# A minibinder against a Xanthomonadales STAS/SEC14 domain-containing protein

The starting design is a 64-residue minibinder that lays two helices across a mostly helical face of its target, a STAS/SEC14 domain-containing protein from Xanthomonadales. All structures and binding effects described here are computed, and none has been measured at the bench.

Target sequence: MSGPYSISFDYRHGELRAHVKGESSMANTVAYWDEIADQIDRLKPLSLLLVDEFSGPPLTADDWMKLVESMNGKGLEALRIAHVKPHGLEKIEFCEIFAKEAGLDARVFTDVRVAELWLRHGERQLPDAPPRRKEAASPEPDKARDKRG

Starting design: PPNLSSSTVKAYLLKLFFEGIRLLAAMEEDGDASEEDMREVEEYFMRRARRLQRMLEEAEEAEQ

In silico complex, binder last:
Amino acid sequence: MSGPYSISFDYRHGELRAHVKGESSMANTVAYWDEIADQIDRLKPLSLLLVDEFSGPPLTADDWMKLVESMNGKGLEALRIAHVKPHGLEKIEFCEIFAKEAGLDARVFTDVRVAELWLRHGERQLPDAPPRRKEAASPEPDKARDKRG
Amino acid sequence: PPNLSSSTVKAYLLKLFFEGIRLLAAMEEDGDASEEDMREVEEYFMRRARRLQRMLEEAEEAEQ
């Protein structure tokens, strides 16, 4: 019998972050990916950083294949996915392979910092993507003009 | 079952290797990553490459 899980979300500047903790099971994994899919549908993020701190036995390769198939058409195709699983990199390589075979822009990691660097600096192909204005670096008003502040 | 052919595994290994090189180059060009960040990224890609190399060897044995 699987225990409960918890998941929290944070969203800023096109990046959805999810942090899940709890006992690993197929049922819990499907459940939290459904919650992630709901957030993706609402927020339409450009990227997802998932920190997966599930403990216990890994899902089998068959379980991962079924999971990826079940997420087909739920919006994962439109964003870059970094899946961080701090324990057992070899246990999630099937997830990445199946996701890439399904056409997703996904990669697995063991370290959040490496994932963040990949999301920031990795090649992306966004047709005419809007500029990232994180620090209010507006193209017009802030240097050629004498604005307040 | 997820039995990957040796050519598929080799393609993933090569893509991973070049993605690692490109990421490190982009981080260095941008200049906001620490030396520790560079080392951790390099170590990550080396660990992944070693695992994929083993997977490739297993696939090649299975195909013989």
């Amino acid at each position: 019998m699987s225990g409960p899980y918890s998941i929290s979300f944070d969203y800023r500047h096109g990046e959805l972050r999810a942090h899940v903790k709890g006992e690993s099971s197929m049922a819990n994994t499907v459940a939290y990916w459904d919650e992630i899919a709901d957030q993706i549908d609402r927020l339409k993020p450009l990227s997802l950083l998932l920190v997966d701190e599930f403990s216990g036995p890994p899902l089998t390769a068959d379980d991962w294949m079924k999971l990826v198939e079940s997420m087909n058409g739920k919006g994962l195709e439109a964003l870059r996915i970094a899946h961080v699983k701090p324990h057992g990199l070899e246990k999630i390589e099937f997830c990445e392979i199946f996701a890439k075979e399904a056409g997703l822009d996904a990669r697995v990691f063991t370290d959040v910092r490496v994932a963040e660097l990949w999301l920031r600096h990795g090649e992306r192909q966004l047709p005419d993507a809007p500029p990232r204005r994180k620090e209010a670096a507006s193209p017009e008003p802030d240097k050629a003009r004498d604005k307040r502040g | 079952p997820p039995n990957l052919s040796s050519s598929t595994v080799k393609a993933y290994l090569l893509k991973l290797f070049f993605e690692g090189i490109r990421l490190l180059a982009a981080m260095e060009e941008d200049g906001d990553a620490s030396e520790e960040d560079m080392r951790e990224v390099e170590e990550y890609f080396m660990r992944r490459a070693r695992r994929l190399q083993r997977m490739l060897e297993e696939a090649e044995e299975a195909e013989q």

On binder helix 1, Tyr12 rests on target Ile97 and Lys100, Glu19 pairs with target Arg107, and Leu23 and Met27 cover a patch formed by target Leu117, Trp118 and His121. On helix 2, Asp37 and Glu40 pair with target Arg113, Val41 meets target Leu117, and Tyr44 hydrogen-bonds to the backbone of a target strand. Further along, binder Arg48 and Arg51 face the helix carrying target Glu93.

Each step edits the template, meaning the best design so far, and the edited residues are always the binder's.

Step 1. Leu23 to Tyr with Asp37 to Glu sends predicted affinity sharply down. In the template, Leu23 sits against target Trp118 and His121, while Asp37 forms a salt bridge with target Arg113 and touches target Leu117. The variant cannot be placed reliably, so there are no new contacts to read. Both side chains grow, and crowding is plausible at either site.

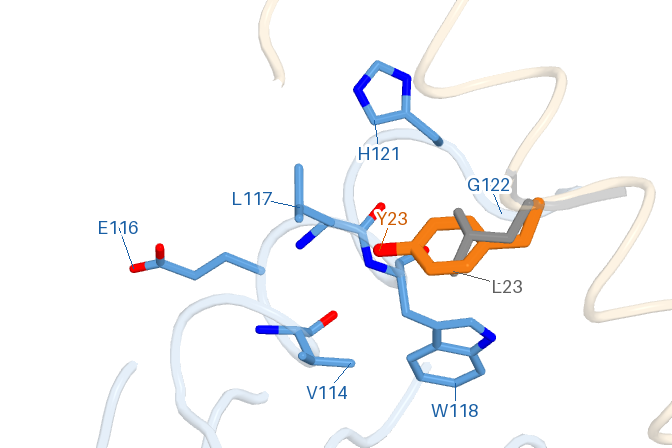
Leu23 to Tyr, overlaid on the earlier design's pose, with the old side chain gray, the new one orange and target residues including Leu117, Trp118 and His121 blue. Each close-up shows one of several predicted models, with close polar atoms joined by dashes; the discussion ignores those that don't recur across predictions.

Step 2. With Val41 to Leu, Tyr44 to Met and Arg51 to Tyr, modelled binding seems far weaker than the template's. Position 41 trades target Leu117 for Val114, and position 51 leaves target Leu89 and Glu93 for Phe94 and Ile97. Met44 still reaches target Phe109, but has no hydroxyl to bond with the backbone of target Val108. That lost bond is a reasonable suspect, though the other edits may share the blame.

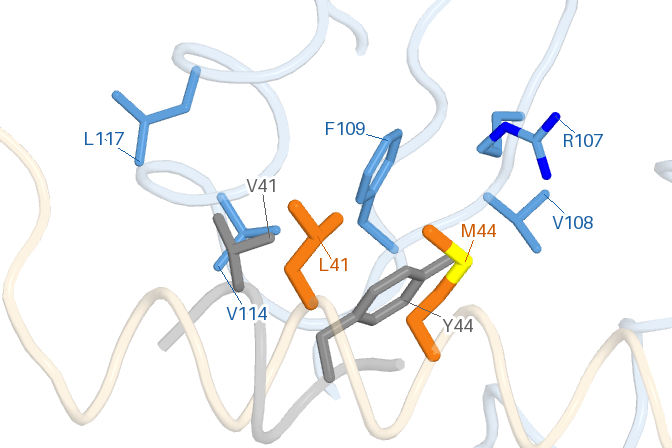
Tyr44 to Met and Val41 to Leu, beside target Arg107, Val108, Phe109, Val114 and Leu117.

Step 3. Tyr12 to Gln with Arg48 to His is worth a look, because it hardly moves predicted binding. Gln12 gives up target Lys100 but stays on target Ile97, hydrogen-bonding to its backbone and to target Glu101. His48 replaces the salt bridges to target Glu93 and Glu96 with a hydrogen bond to the latter, and binder Leu4 settles onto target Phe94 and Phe98. Gains and losses may cancel, and the template stays as it is.

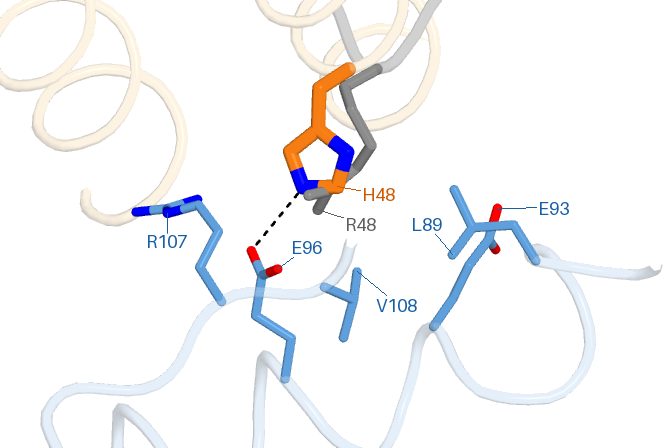
Arg48 to His, with target Leu89, Glu93, Glu96 and Arg107.

Step 4. Introducing Leu4 to Ile, Met27 to Tyr and Asp32 to Lys is expected to lower binding greatly. Beforehand, Leu4 only grazes target Ile97, Met27 lies across target Leu117 and His121, and Asp32 pairs with target Arg120. No dependable pose emerges afterwards. A rigid ring may fit poorly where methionine can bend, and lysine would bring a positive charge toward the arginine, but both ideas are conjecture.

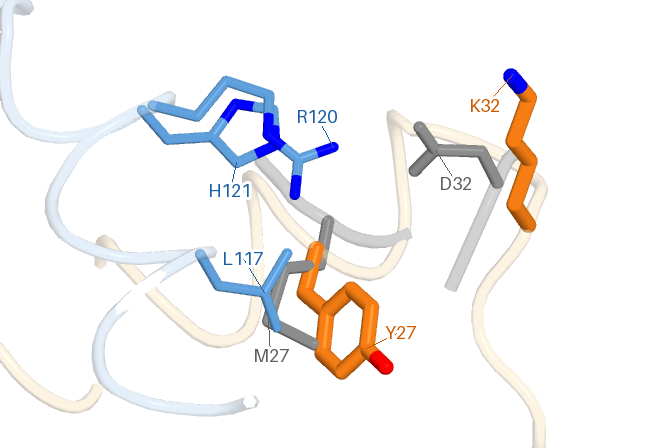
Met27 to Tyr and Asp32 to Lys, near target Leu117, Arg120 and His121.

Step 5. Asp30 to Leu, Glu36 to Trp and Asp37 to Tyr make what is computed to be a much worse binder. Leu30 stays on target His121, Trp36 leans on target Arg113, which Glu36 only brushed, and Tyr37 lies against target Arg113 and Leu117. However, that arginine loses its salt bridges to binder Asp37 and Glu40. The added nonpolar surface appears to be a poor substitute for charge pairing.

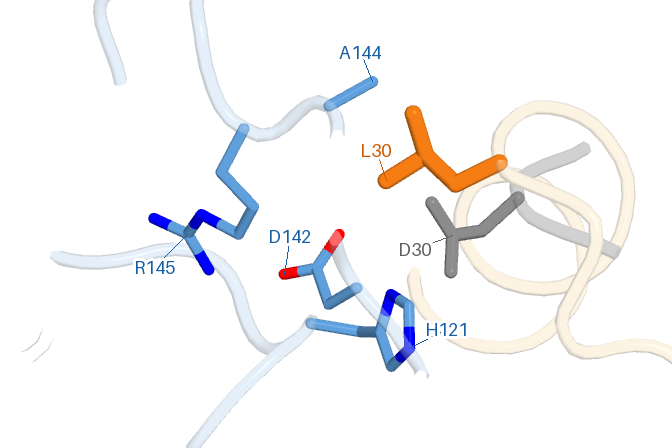
Asp30 to Leu, with target His121, Asp142, Ala144 and Arg145.

Step 6. Against the template, Asp32 to Lys, Arg48 to Leu and Arg51 to Phe are predicted to leave a far poorer binder. Lys32 and Leu48 find no lasting partner, so the salt bridges to target Arg120, Glu93 and Glu96 disappear. Phe51 keeps target Leu89 and exchanges target Glu93 for Glu90, and the whole pose shifts. The charge pairs may help hold the binder in register.

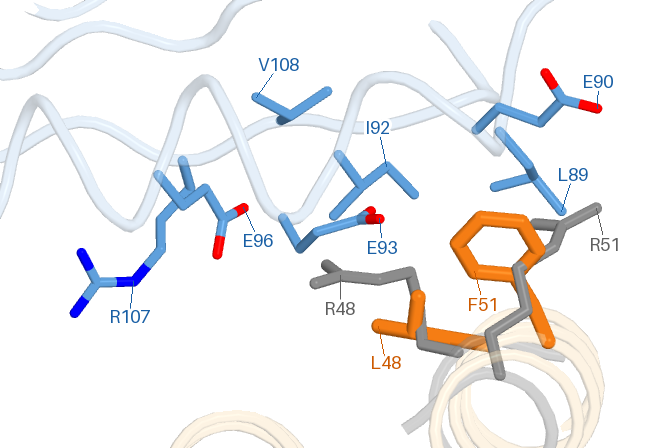
Arg51 to Phe and Arg48 to Leu, facing target Leu89, Glu90, Glu93 and Glu96.

Step 7. For Leu16 to Glu, Asp37 to Tyr and Arg51 to Ile, the affinity prediction points steeply down. Glu16 turns a glancing contact with target Arg107 into a salt bridge, but binder Glu19 loses its own bridge to that residue. Tyr37 bonds to the backbone of target Arg113 without pairing its charge, and Ile51 moves from target Leu89 and Glu93 to Glu90. Binder Asp32 also parts from target Arg120, so the net loss of charge pairing is a likely cause.

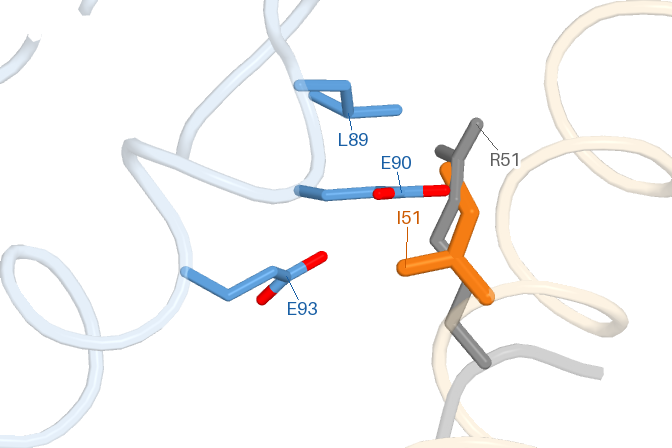
Arg51 to Ile, beside target Leu89, Glu90 and Glu93.

Step 8. With Thr8 to Ile and Ala33 to Ser, computed binding strength seems level with the template's. Position 8 has no persistent target contact in either form, and Ser33 only begins to brush target Leu117 and His121. Such peripheral positions plausibly matter little, and neither edit is kept.

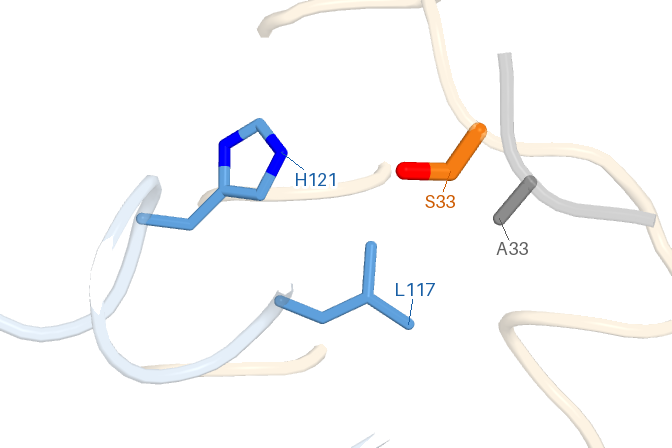
Ala33 to Ser, near target Leu117 and His121.

Step 9. Asp30 to Ser with Glu40 to Ala deserves a look, because it improves predicted binding. Ser30 touches target His121 more lightly than Asp30 did. Glu40 paired with target Arg113 but also sat close to target Asp111, whereas Ala40 merely grazes target Val114. Relief of that acid-to-acid repulsion may outweigh the lost bridge, especially as binder Asp37 still serves the arginine. Neither edit is tested alone, and both go into the new template.

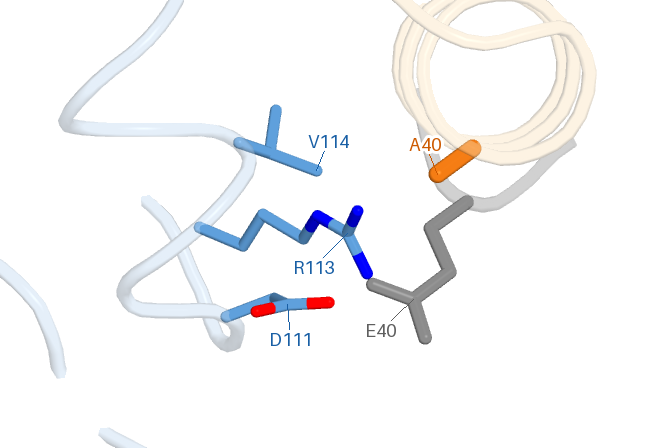
Glu40 to Ala, with target Asp111, Arg113 and Val114.

Step 10. Introducing Arg48 to Lys and Arg51 to Lys is expected to leave binding about where it is. Arg48 bridged target Glu93 and Glu96; Lys48 keeps the latter and bonds to the backbone of target Val108, while Lys51 preserves the bridge to target Glu93. Both lysines also touch target Phe94. Positive charge seems to serve here in either form, and the template keeps its arginines.

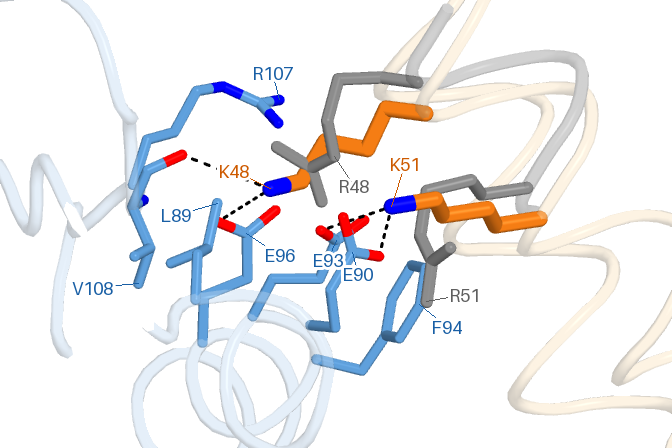
Arg48 to Lys and Arg51 to Lys, facing target Glu93, Phe94, Glu96 and Val108.

Step 11. Met27 to Thr with Arg48 to Gln gives, by prediction, a worse binder. Thr27 keeps the same neighbours, target Leu117 and His121, with a smaller side chain. Gln48 offers a hydrogen bond to target Glu96 in place of the salt bridges, and binder Tyr12 swings from target Glu96 to Glu101. Losing those bridges was tolerated in step 3, so thinner packing at position 27 may contribute too.

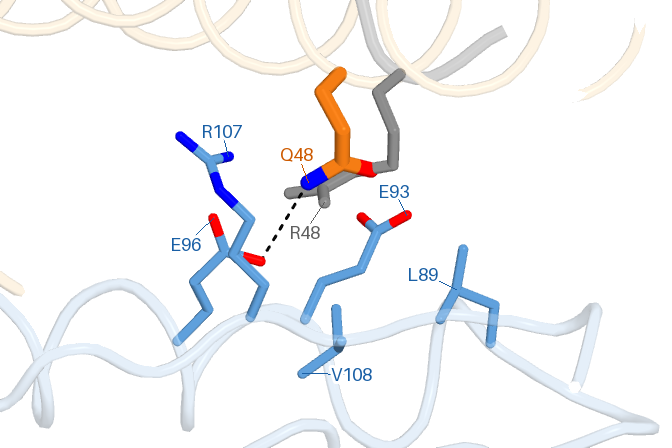
Arg48 to Gln, beside target Glu93, Glu96 and Arg107.

Step 12. Against the template, Glu19 to Leu and Val41 to His are predicted to make a much poorer binder. The first removes the acid that pairs with target Arg107, and the second puts a polar ring where valine meets target Leu117. Either could be costly, but the variant has no trustworthy placement from which to judge.

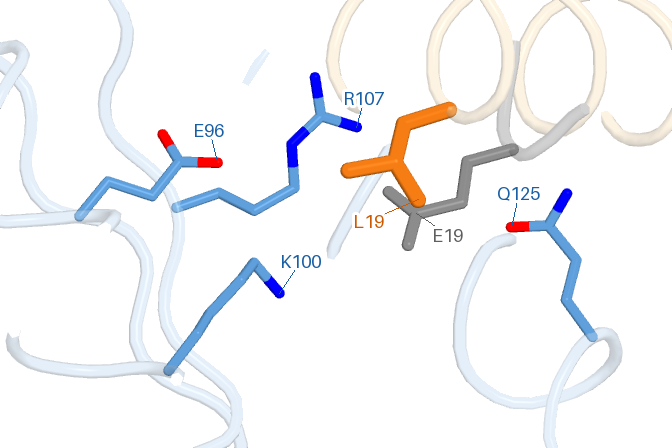
Glu19 to Leu, with target Glu96, Lys100 and Arg107.

Step 13. Leu4 to Asn, Glu29 to Asp and Ser30 to Ala bring predicted affinity down. In this template Leu4 rests on target Ile97, and Asn4 lets go of it. Position 29 stays clear of the target, and position 30 still only skims target His121. The lost hydrophobic contact is the most visible explanation, though it is not isolated.

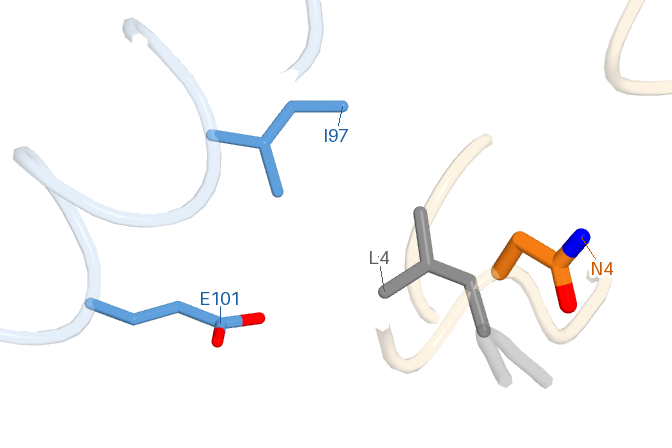
Leu4 to Asn, near target Ile97 and Glu101.

Step 14. With Lys15 to His and Tyr44 to Met, modelled binding looks far weaker than the template's. Position 15 has no settled contact before or after. Met44 retains target Phe109 and Val114, but loses target Arg107 and the backbone bond to target Val108. Together with step 2, this suggests that the site needs tyrosine's ring and hydroxyl, and that hydrophobicity alone falls short.

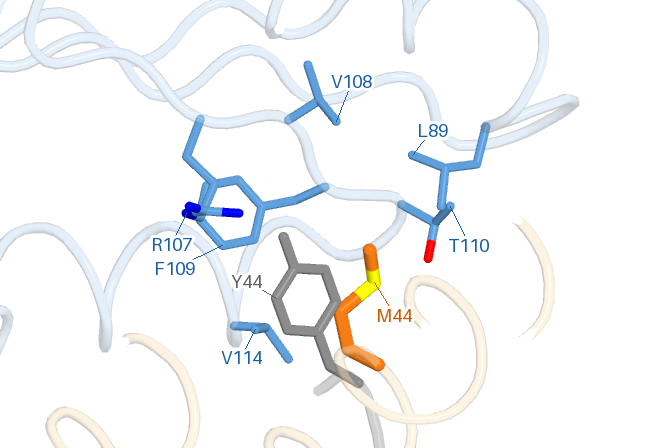
Tyr44 to Met, among target Arg107, Val108, Phe109 and Val114.

Step 15. Leu16 to Ala with Asp37 to Leu merits a look, because it severely impairs predicted binding. Ala16 loses a faint contact with target Arg107. Leu37 lies against target Arg113 and Leu117 but cannot form aspartate's salt bridge, and binder Arg48 separates from target Glu93. Since leucine roughly mimics aspartate's shape, the missing charge is a likely culprit, although trimming Leu16 may also cost something.

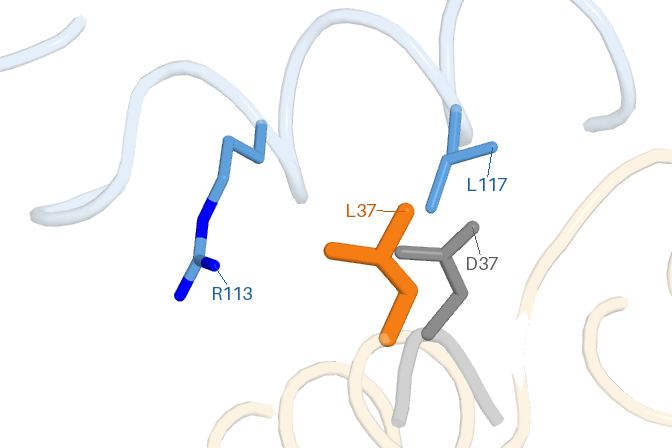
Asp37 to Leu, beside target Arg113 and Leu117.

Step 16. Introducing Glu19 to Pro, Leu23 to Val and Ala40 to Leu is expected to lower binding sharply. Pro19 touches target Arg107 without pairing its charge, and proline tends to disrupt a helix. Val23 keeps target Trp118 but falls short of target His121, while Leu40 only brushes target Asp111, Arg113 and Val114. The damage plausibly lies mainly in binder helix 1.

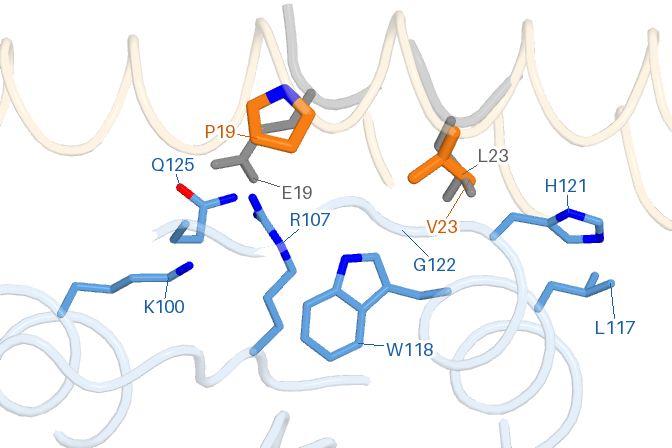
Leu23 to Val and Glu19 to Pro, with target Arg107, Trp118 and His121.

Step 17. Asn3 to Pro, Tyr12 to His and Lys15 to Glu make what is computed to be a better binder. Position 3 remains off the target. His12 keeps target Ile97 and Lys100 and moves its hydrogen bond from target Glu96 to Glu101. Where Lys15 had no partner, Glu15 bridges target Lys100 and Arg107, and binder Glu19 gains a salt bridge to target Arg80 and a hydrogen bond to target Trp118. Reversing a charge opposite this basic patch is an attractive explanation, but the edits arrive together, and all are kept.

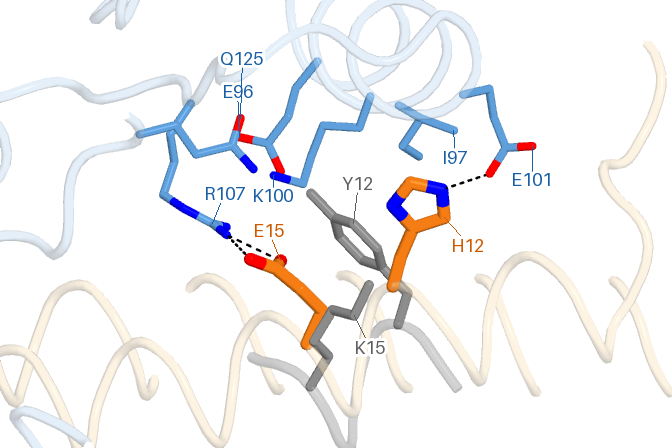
Tyr12 to His and Lys15 to Glu, facing target Ile97, Lys100, Glu101 and Arg107.

The best design is the one from step 17, which carries Asn3 to Pro, Tyr12 to His, Lys15 to Glu, Asp30 to Ser and Glu40 to Ala. It is predicted to bind far better than the start, and its interface is modelled with confidence.

Final design: PPPLSSSTVKAHLLELFFEGIRLLAAMEESGDASEEDMRAVEEYFMRRARRLQRMLEEAEEAEQ

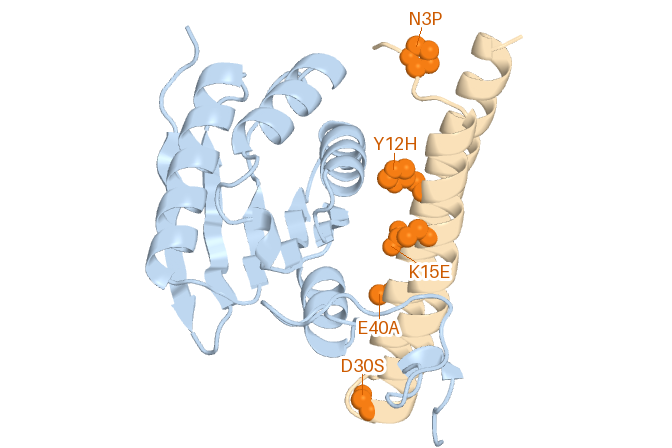
The final complex, with the target pale blue, the binder pale orange and the side chains that differ from the start as orange spheres.

As to what this target wants, the predictions favor matched charges around a hydrophobic centre, though each preference is inferred from combined edits. They favor acids at binder positions 15 and 19, facing target Arg80, Lys100 and Arg107, and aspartate at 37 for target Arg113. Arginine or lysine suits binder positions 48 and 51, opposite target Glu93 and Glu96. Small, uncharged residues suit binder positions 30 and 40, the latter lying near target Asp111.

For packing, the predictions favor binder Tyr44 against the target strand at Val108, with binder Leu23, Met27 and Val41 over target Leu117, Trp118 and His121. Near target Ile97, they favor leucine at binder position 4 and a side chain at 12 that can both pack and hydrogen-bond. They argue against methionine at binder position 44, resizing Leu23, reversing the charge of Asp32, and trading the salt bridges of Glu19 or Asp37 for hydrophobic contact.